Scientist: The binder covers a largely hydrophobic patch, edged by charged loops, on a GNAT family N-acetyltransferase from Nitrobacteraceae.

Target: MNEHFQALPIDHQDAIAAYPLVFMHDASITTQQWLRFVRRRSRGSSLQTGLIAIRDRRGVIHALFSYRVDSDLRVRKRLSISDLIVAHLPGSRIDDAVSSVVADVSAQHGCQIVTIERPFATPSARRTGCPTAEALLRRNRRVN

Starting 94-residue minibinder: SFIEEFLAIIVAVLKYAKNNPDQADIVVAVLKWLLQLFPSIDDDEDEIEKVFKEVKKLIKKYLDDPDEKEIAKKFLKALEEVKDEWRRHIRRER

In silico complex, binder last:
């Protein structure tokens, strides 16, 4: 594997560095909205939630997601993945890294079930007016 | 080629900046981030240098109006910062 990805929590020091990825996903999300979201998620009282950035070895952010751990009706621990945003450039191995990181977070919290919100259920790239960015964001659903 | 697809993304970002000058600083940050991403996918130093040269040409081509000079300067500065960071990173790895 030519590229090593690391998964680390996003704190407010990293929030600015992550914003370009958020903006490409949905240009209607303002910097203030994003910073408030990060502050709420990084200041949470529960060890059962988090906000993860997936970075390459140079520290560049390729993906981010939020998660929470809770119990289902059968008292089984569940990892719920939301706000999954992935930068798909041609040739990227980021989908493999996302799968590995989610599995690692699941194992870290002793979860039996993982649920993942589907990325890009709506055409957010049209909000930016950028058809090529739409194609980039659309490829998040599957990479062959 | 994936270089062509990447450059097409760069063109789209520059056109967006041209059409949305009130968001120029955010779009400069997007360009910078995209340029930082590219070396993570292609490790050929000559191809990476070629992409930097082509992006410079694209910035000058698409932001060529006299009232776009300040925005173009911001994009060119972001490009030079990424080039310098990448070259320093390559030297440390050797």
């Amino acid at each position: 594997m030519n590229e090593h990805f690391q998964a680390l929590p996003i704190d407010h020091q990293d929030a600015i560095a992550a914003y370009p990825l958020v903006f490409m996903h949905d240009a209607s999300i303002t910097t203030q909205q994003w910073l408030r979201f990060v502050r709420r998620r990084s200041r949470g009282s529960s060890l059962q939630t988090g906000l993860i950035a997936i970075r390459d070895r140079r520290g560049v952010i390729h993906a981010l997601f939020s998660y929470r751990v809770d119990s289902d009706l059968r008292v089984r621990k569940r990892l719920s993945i939301s706000d999954l945003i992935v930068a798909h450039l041609p040739g990227s191995r980021i989908d493999d890294a996302v799968s590995s990181v989610v599995a690692d977070v699941s194992a870290q919290h002793g979860c039996q079930i993982v649920t993942i919100e589907r990325p890009f259920a709506t055409p957010s790239a049209r909000r930016t007016g950028c058809p090529t960015a739409e194609a980039l964001l659309r490829r998040n659903r599957r990479v062959n | 080629s994936f270089i062509e697809e990447f450059l097409a993304i760069i063109v789209a970002v520059l056109k967006y900046a041209k059409n949305n000058p009130d968001q120029a600083d955010i779009v400069v940050a997007v360009l910078k981030w995209l340029l930082q991403l590219f070396p993570s996918i292609d490790d050929d130093e000559d191809e990476i240098e070629k992409v930097f040269k082509e992006v410079k040409k694209l910035i000058k081509k698409y932001l060529d109006d006299p009232d776009e000079k300040e925005i173009a300067k911001k994009f060119l500065k972001a490009l030079e910062e990424v080039k310098d960071e990448w070259r320093r990173h390559i030297r440390r790895e050797r």

How do they meet?

Colleague: Mainly through binder helix 2, which runs from the target's helical Y19 to M24 stretch to its loops around R58 and L89. All structures and binding outcomes here are computed, not measured.

Scientist: The first step is E5->K, L34->D and S40->A. E5 rests on target P90, L34 grazes target L89, and S40 hydrogen-bonds to target D56 and R58.

Colleague: Predicted affinity falls sharply. K5 leaves P90, and alanine lacks the hydroxyl for those bonds. D34 also brings charge near hydrophobic target M24, so the blame may be shared.

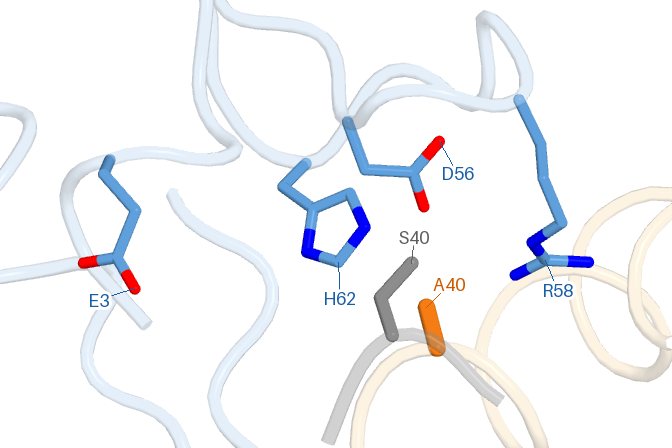
S40->A near target D56, R58 and H62, with the old side chain gray, the new orange and target residues blue. These views use one predicted model apiece and draw its polar contacts as dashes; some don't hold up in repeat predictions, and the text doesn't count them.

Scientist: Back at the start, what about F2->Y, E5->L, I9->F and F38->D? F2 and E5 contact target P90, I9 skims target L89, and F38 has no stable partner.

Colleague: Computed binding drops steeply. Y2 adds target L89, but the binder shifts, L5 and F9 find no lasting contact, and S40 loses its hydrogen bonds.

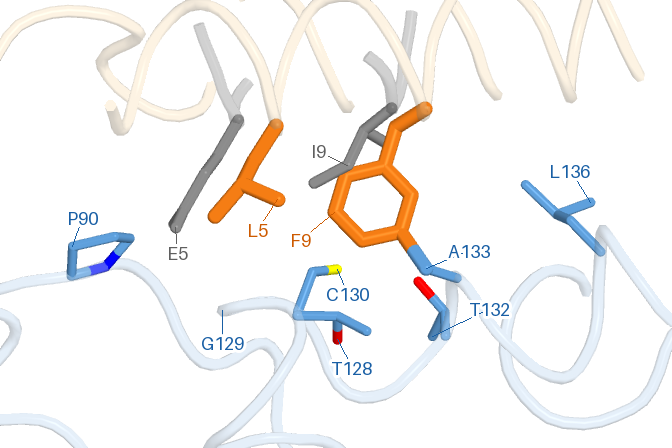
I9->F and E5->L with target P90, T132 and L136.

Scientist: And L34->V, L37->I and F38->Y? L37 lies against target V60, H62 and L89, while the others contribute little contact.

Colleague: Predicted binding is about level, so the start remains the current lead. I37 keeps H62 and L89 but gives up V60. Similar side chains seem tolerated here.

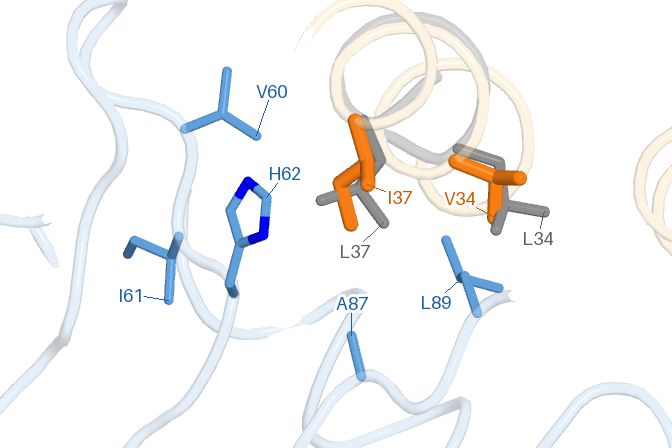
L37->I and L34->V beside target V60, H62 and L89.

Scientist: Take F6->Y, W33->M, L37->W and E93->Y. W33 touches target P20, L21, M24 and A87 and hydrogen-bonds to the target's I61 backbone. F6 and E93 brush target L89 and R57, respectively.

Colleague: That is predicted to bind far worse. M33 keeps only P20 and L21, while W37 takes over the rest, hydrogen bond included. Apparently a tryptophan one turn along is no replacement, though the tyrosines could also matter.

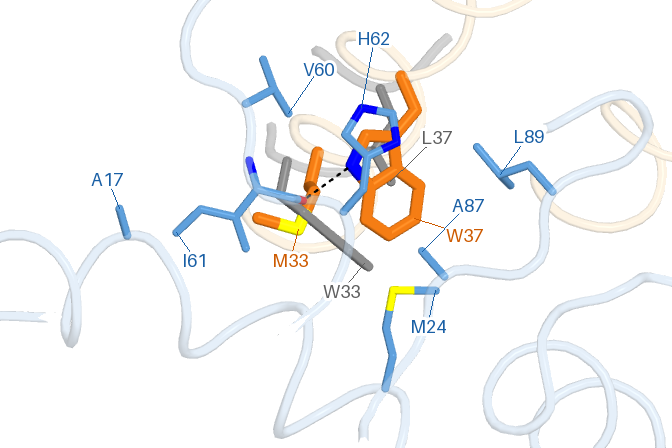
L37->W and W33->M around target M24, I61 and A87.

Scientist: How about A12->W, V13->W, I26->M and Q36->L? A12 and V13 have no regular target partners. I26 meets target Y19 and F23; Q36 meets target V60 and makes a backbone hydrogen bond with target R58.

Colleague: By the model, it is much less likely to bind. M26 and L36 preserve those contacts, W12 reaches target T128 through P131, and W13 reaches target F23 and M24. These gains don't explain the result.

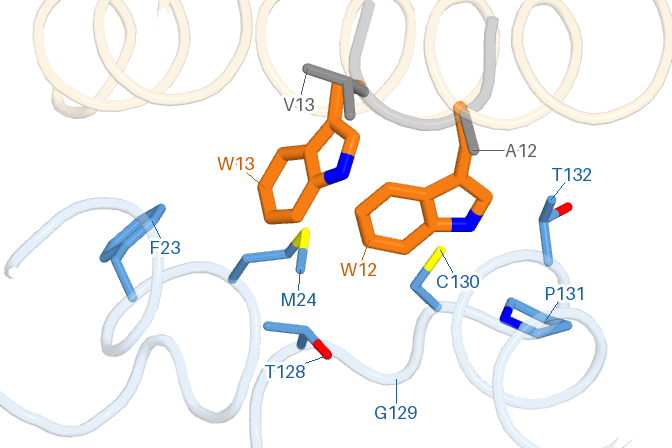
A12->W and V13->W with target F23, M24 and T128 through P131.

Scientist: Suppose we make E5->K, Y16->A and L37->K. Y16 leans on target F23, E5 on target P90, and L37 on target V60, H62 and L89.

Colleague: Predicted affinity plunges, and the binder cannot be placed reliably. Removing an aromatic contact and putting charge into a hydrophobic site are both plausible causes.

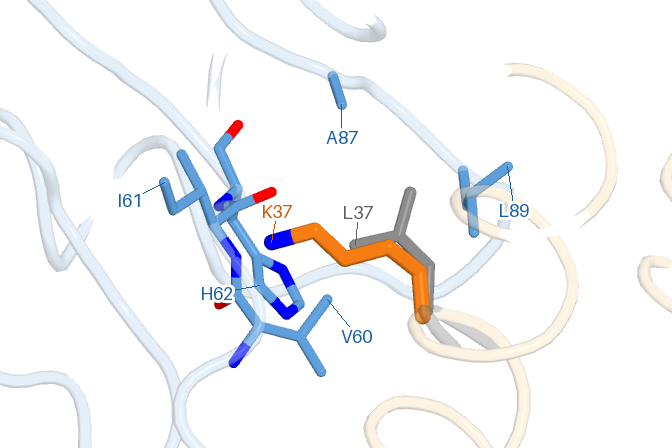
L37->K, overlaid on the earlier pose, near target V60, H62 and L89.

Scientist: What of I9->V, L34->P, Q36->E and P39->D? I9 and L34 graze target L89, P39 grazes target R58, and Q36 engages target R58 and V60.

Colleague: They are predicted to impair binding severely, leaving the pose uncertain. Proline lacks a backbone NH, so P34 may disrupt the main binding helix.

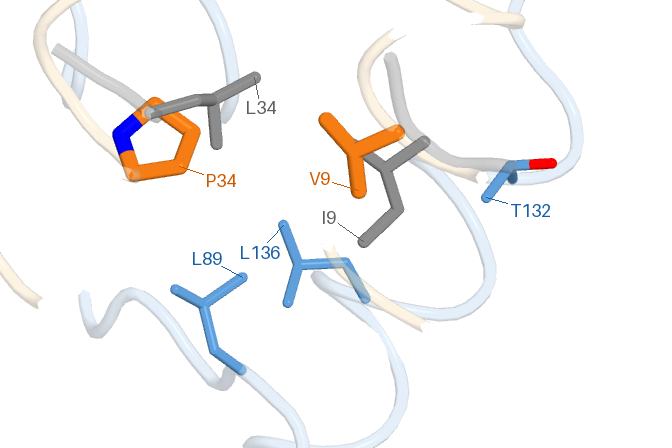
I9->V and L34->P, overlaid on the earlier pose, with target L89, T132 and L136.

Scientist: Consider E5->D, F6->L, A12->L and S40->K. E5 touches target P90, F6 skims target L89, A12 has no partner, and S40 bonds to target D56 and R58.

Colleague: Computed binding goes far down. The binder moves, L12 meets target P131, and D5, L6 and K40 make no lasting contact. Binder I41 also leaves target L89, G91 and S92. Lysine may be too long for the serine's site, and repelled by R58.

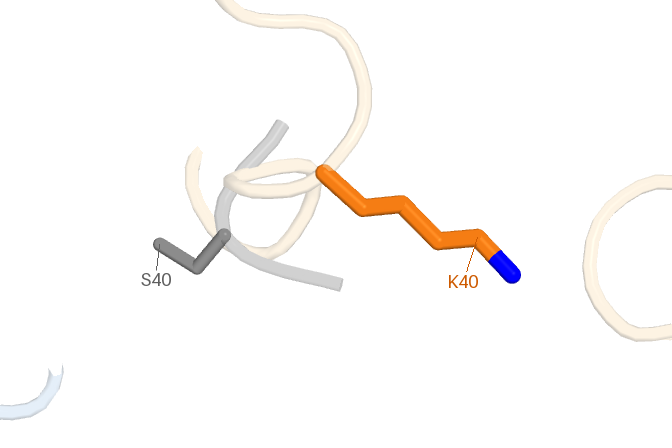
S40->K, with the old binder overlaid on the new pose and no target residue near enough to draw.

Scientist: What happens with Q23->L, V30->A, E85->D and H89->E? Binder Q23 brushes target F23, V30 covers target P20, F23 and M24, E85 has no partner, and H89 rests against target R58.

Colleague: The design is predicted to bind worse. A30 loses P20 and L23 loses its light contact, although E89 forms a salt bridge with target R57. No single cause can be picked out.

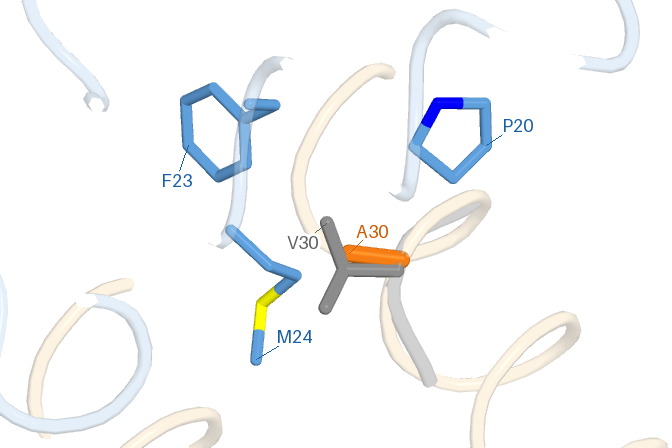
V30->A facing target P20, F23 and M24.

Scientist: And F6->G, Y16->M and V30->T? F6 grazes target L89, Y16 meets target F23, and V30 spans target P20, F23 and M24.

Colleague: Predicted affinity falls a long way. M16 retains F23, but T30 keeps only M24. A hydroxyl may suit this greasy patch poorly, and glycine may loosen helix 1.

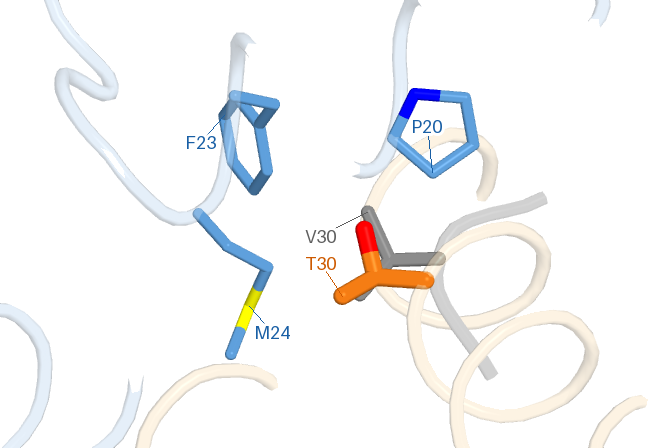
V30->T beside target P20, F23 and M24.

Scientist: Next come V13->A, Q36->M and E93->Q. V13 has no stable partner, Q36 engages target R58 and V60, and E93 skims target R57.

Colleague: Computed binding goes down. The contacts are essentially unchanged and offer no explanation.

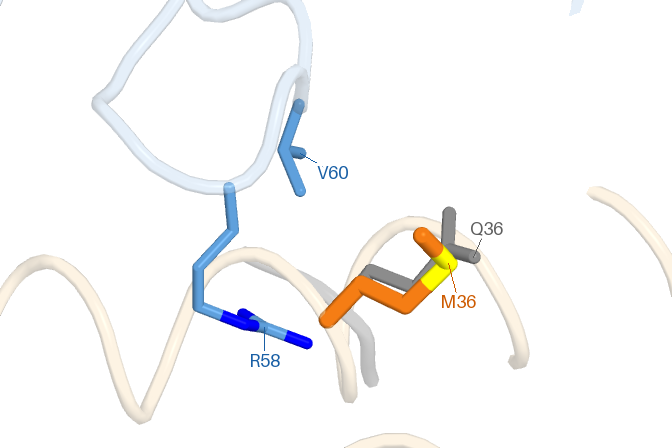
Q36->M next to target R58 and V60.

Scientist: What about F2->A, I26->P, V30->A and P39->I? On the target, F2 touches P90, I26 touches Y19 and F23, V30 touches P20, F23 and M24, and P39 brushes R58.

Colleague: These are predicted to improve binding, and this becomes the current lead. A2 keeps P90, P26 keeps F23 and A30 keeps M24. Binder V13, Y16 and I41 gain target M24, A27 and H62, respectively, though Q36 and H89 loosen from R58. Smaller side chains may let the helices settle, and proline fits better early in a helix than at 39. Still, no substitution is isolated, and V30->A also appeared in a losing step.

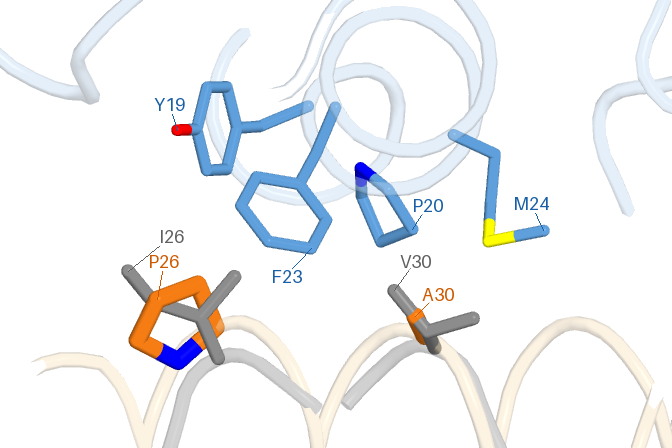
V30->A and I26->P against target Y19, P20, F23 and M24.

Scientist: On that lead, take Y16->V, L34->R, L37->I and I41->N. On the target, Y16 contacts F23 and A27, L34 contacts M24, L37 contacts V60, H62 and L89, and I41 contacts H62, L89, G91 and S92.

Colleague: It is far less likely to bind, by the model. The pose shifts and V16 moves to target L136. N41 hydrogen-bonds to the target's P90 backbone but loses H62 and G91. I37 keeps its partners, so lost hydrophobic bulk at 16 and 41, or charge at 34, seems likelier to blame.

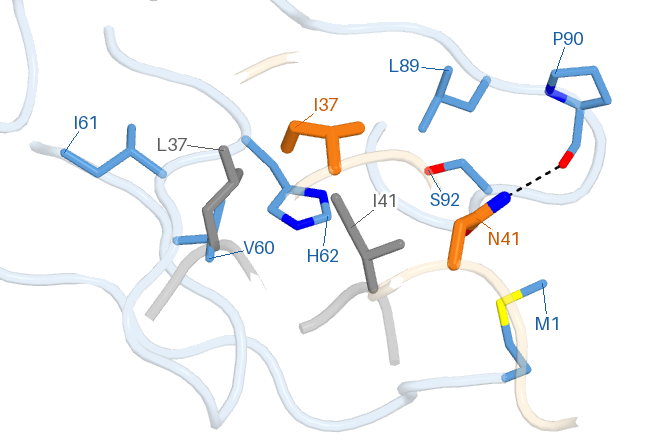
I41->N and L37->I near target V60, H62, L89 and P90.

Scientist: How do I9->Y, A29->V, Q36->P and L37->S fare? I9 grazes target M24 and L89, A29 grazes target P20, and Q36 and L37 share target V60.

Colleague: Computed binding drops heavily, with no trustworthy placement. Proline could distort helix 2, and serine would probably leave the leucine's hydrophobic site unfilled.

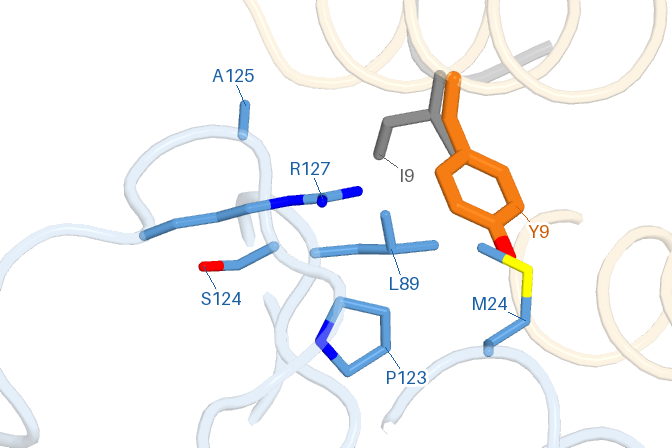
I9->Y, overlaid on the earlier pose, with target M24, L89 and R127.

Scientist: And F6->K, V27->T, L37->F and E93->H? F6 now rests on target L89 and V27 on target F23. L37 holds target V60, H62 and L89, and E93 has no partner.

Colleague: Predicted affinity falls. F37 adds target A87 and S92, but K6 leaves L89 and T27 only skims F23. Those polar replacements may cost more than the ring gains.

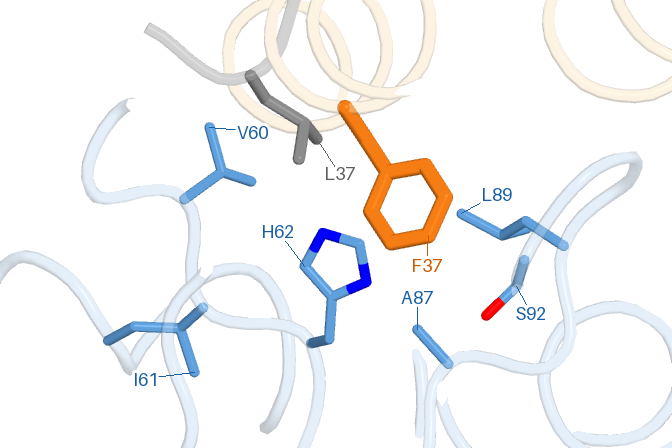
L37->F among target V60, H62, A87, L89 and S92.

Scientist: What of E5->A, W33->Y and Q36->P? E5 touches target P90, Q36 touches target V60, and W33 spans target P20, L21, M24 and A87 while bonding to target I61.

Colleague: They are predicted to impair binding greatly. A5 keeps P90, and Y33 keeps the hydrogen bond but misses A87. P36 nearly leaves V60. Either the smaller ring or a mid-helix proline could be responsible.

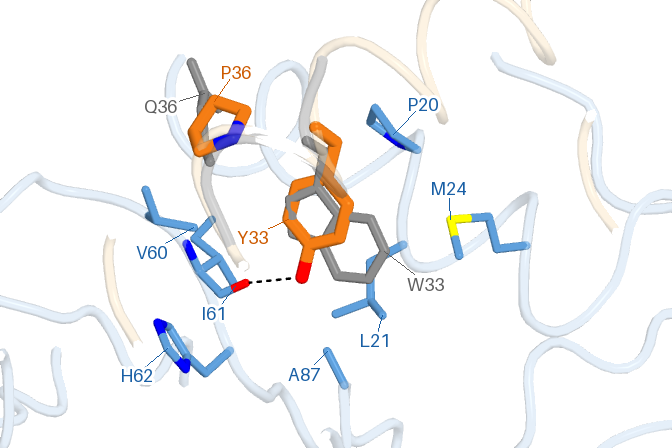
W33->Y and Q36->P with target M24, V60, I61 and A87.

Scientist: Then A12->G, Q36->D and H89->E? A12 has no partner, Q36 lies on target V60, and H89 brushes target R58.

Colleague: Computed binding goes up, making this the current lead. D36 keeps V60 and restores the backbone hydrogen bond with R58. Both D36 and E89 form salt bridges with that arginine, which binder I39 now contacts too. G12 stays clear of the target. Charge pairing is the likely reason, though H89->E also featured in an earlier loss.

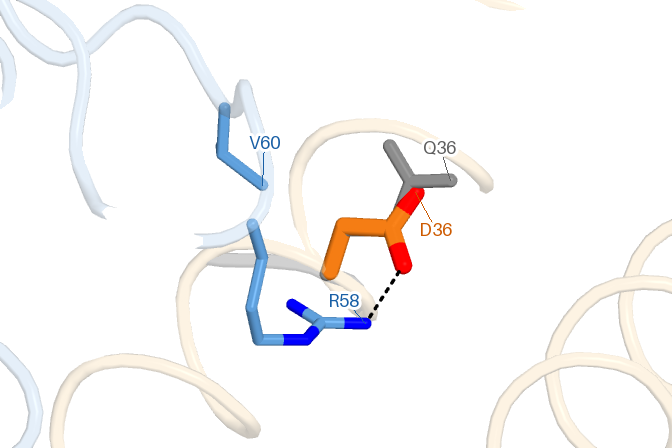
Q36->D beside target R58 and V60.

Scientist: Which design is best overall?

Colleague: That one, predicted to bind far better than the start, with a confidently modelled interface. It carries F2->A, A12->G, I26->P, V30->A, Q36->D, P39->I and H89->E.

Final sequence: SAIEEFLAIIVGVLKYAKNNPDQADPVVAALKWLLDLFISIDDDEDEIEKVFKEVKKLIKKYLDDPDEKEIAKKFLKALEEVKDEWRREIRRER

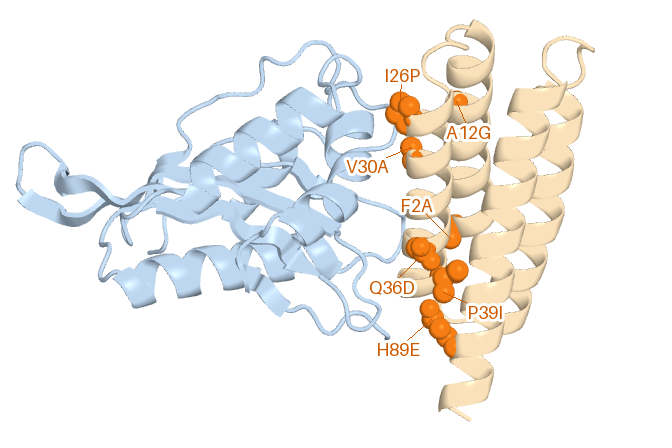
The final complex, target pale blue and binder pale orange, with side chains changed from the start as orange spheres.

Scientist: So what does this target want?

Colleague: The predictions favor a hydrophobic center on the binder: tryptophan at 33, bonded to the target's I61 backbone, leucine or isoleucine at 37, and isoleucine at 41 by target H62 and L89. They favor Y16 and compact nonpolar residues at 26, 27 and 30 over target F23 and M24, with F6 against target L89. At the polar edge, they favor S40 for target D56 and R58, and acidic residues at 36 and 89 for R58.

They disfavor polar or charged replacements in the hydrophobic center, proline at 34 or 36, and bulky additions at 9, 12 and 13. Since the substitutions came in groups, each preference remains an inference.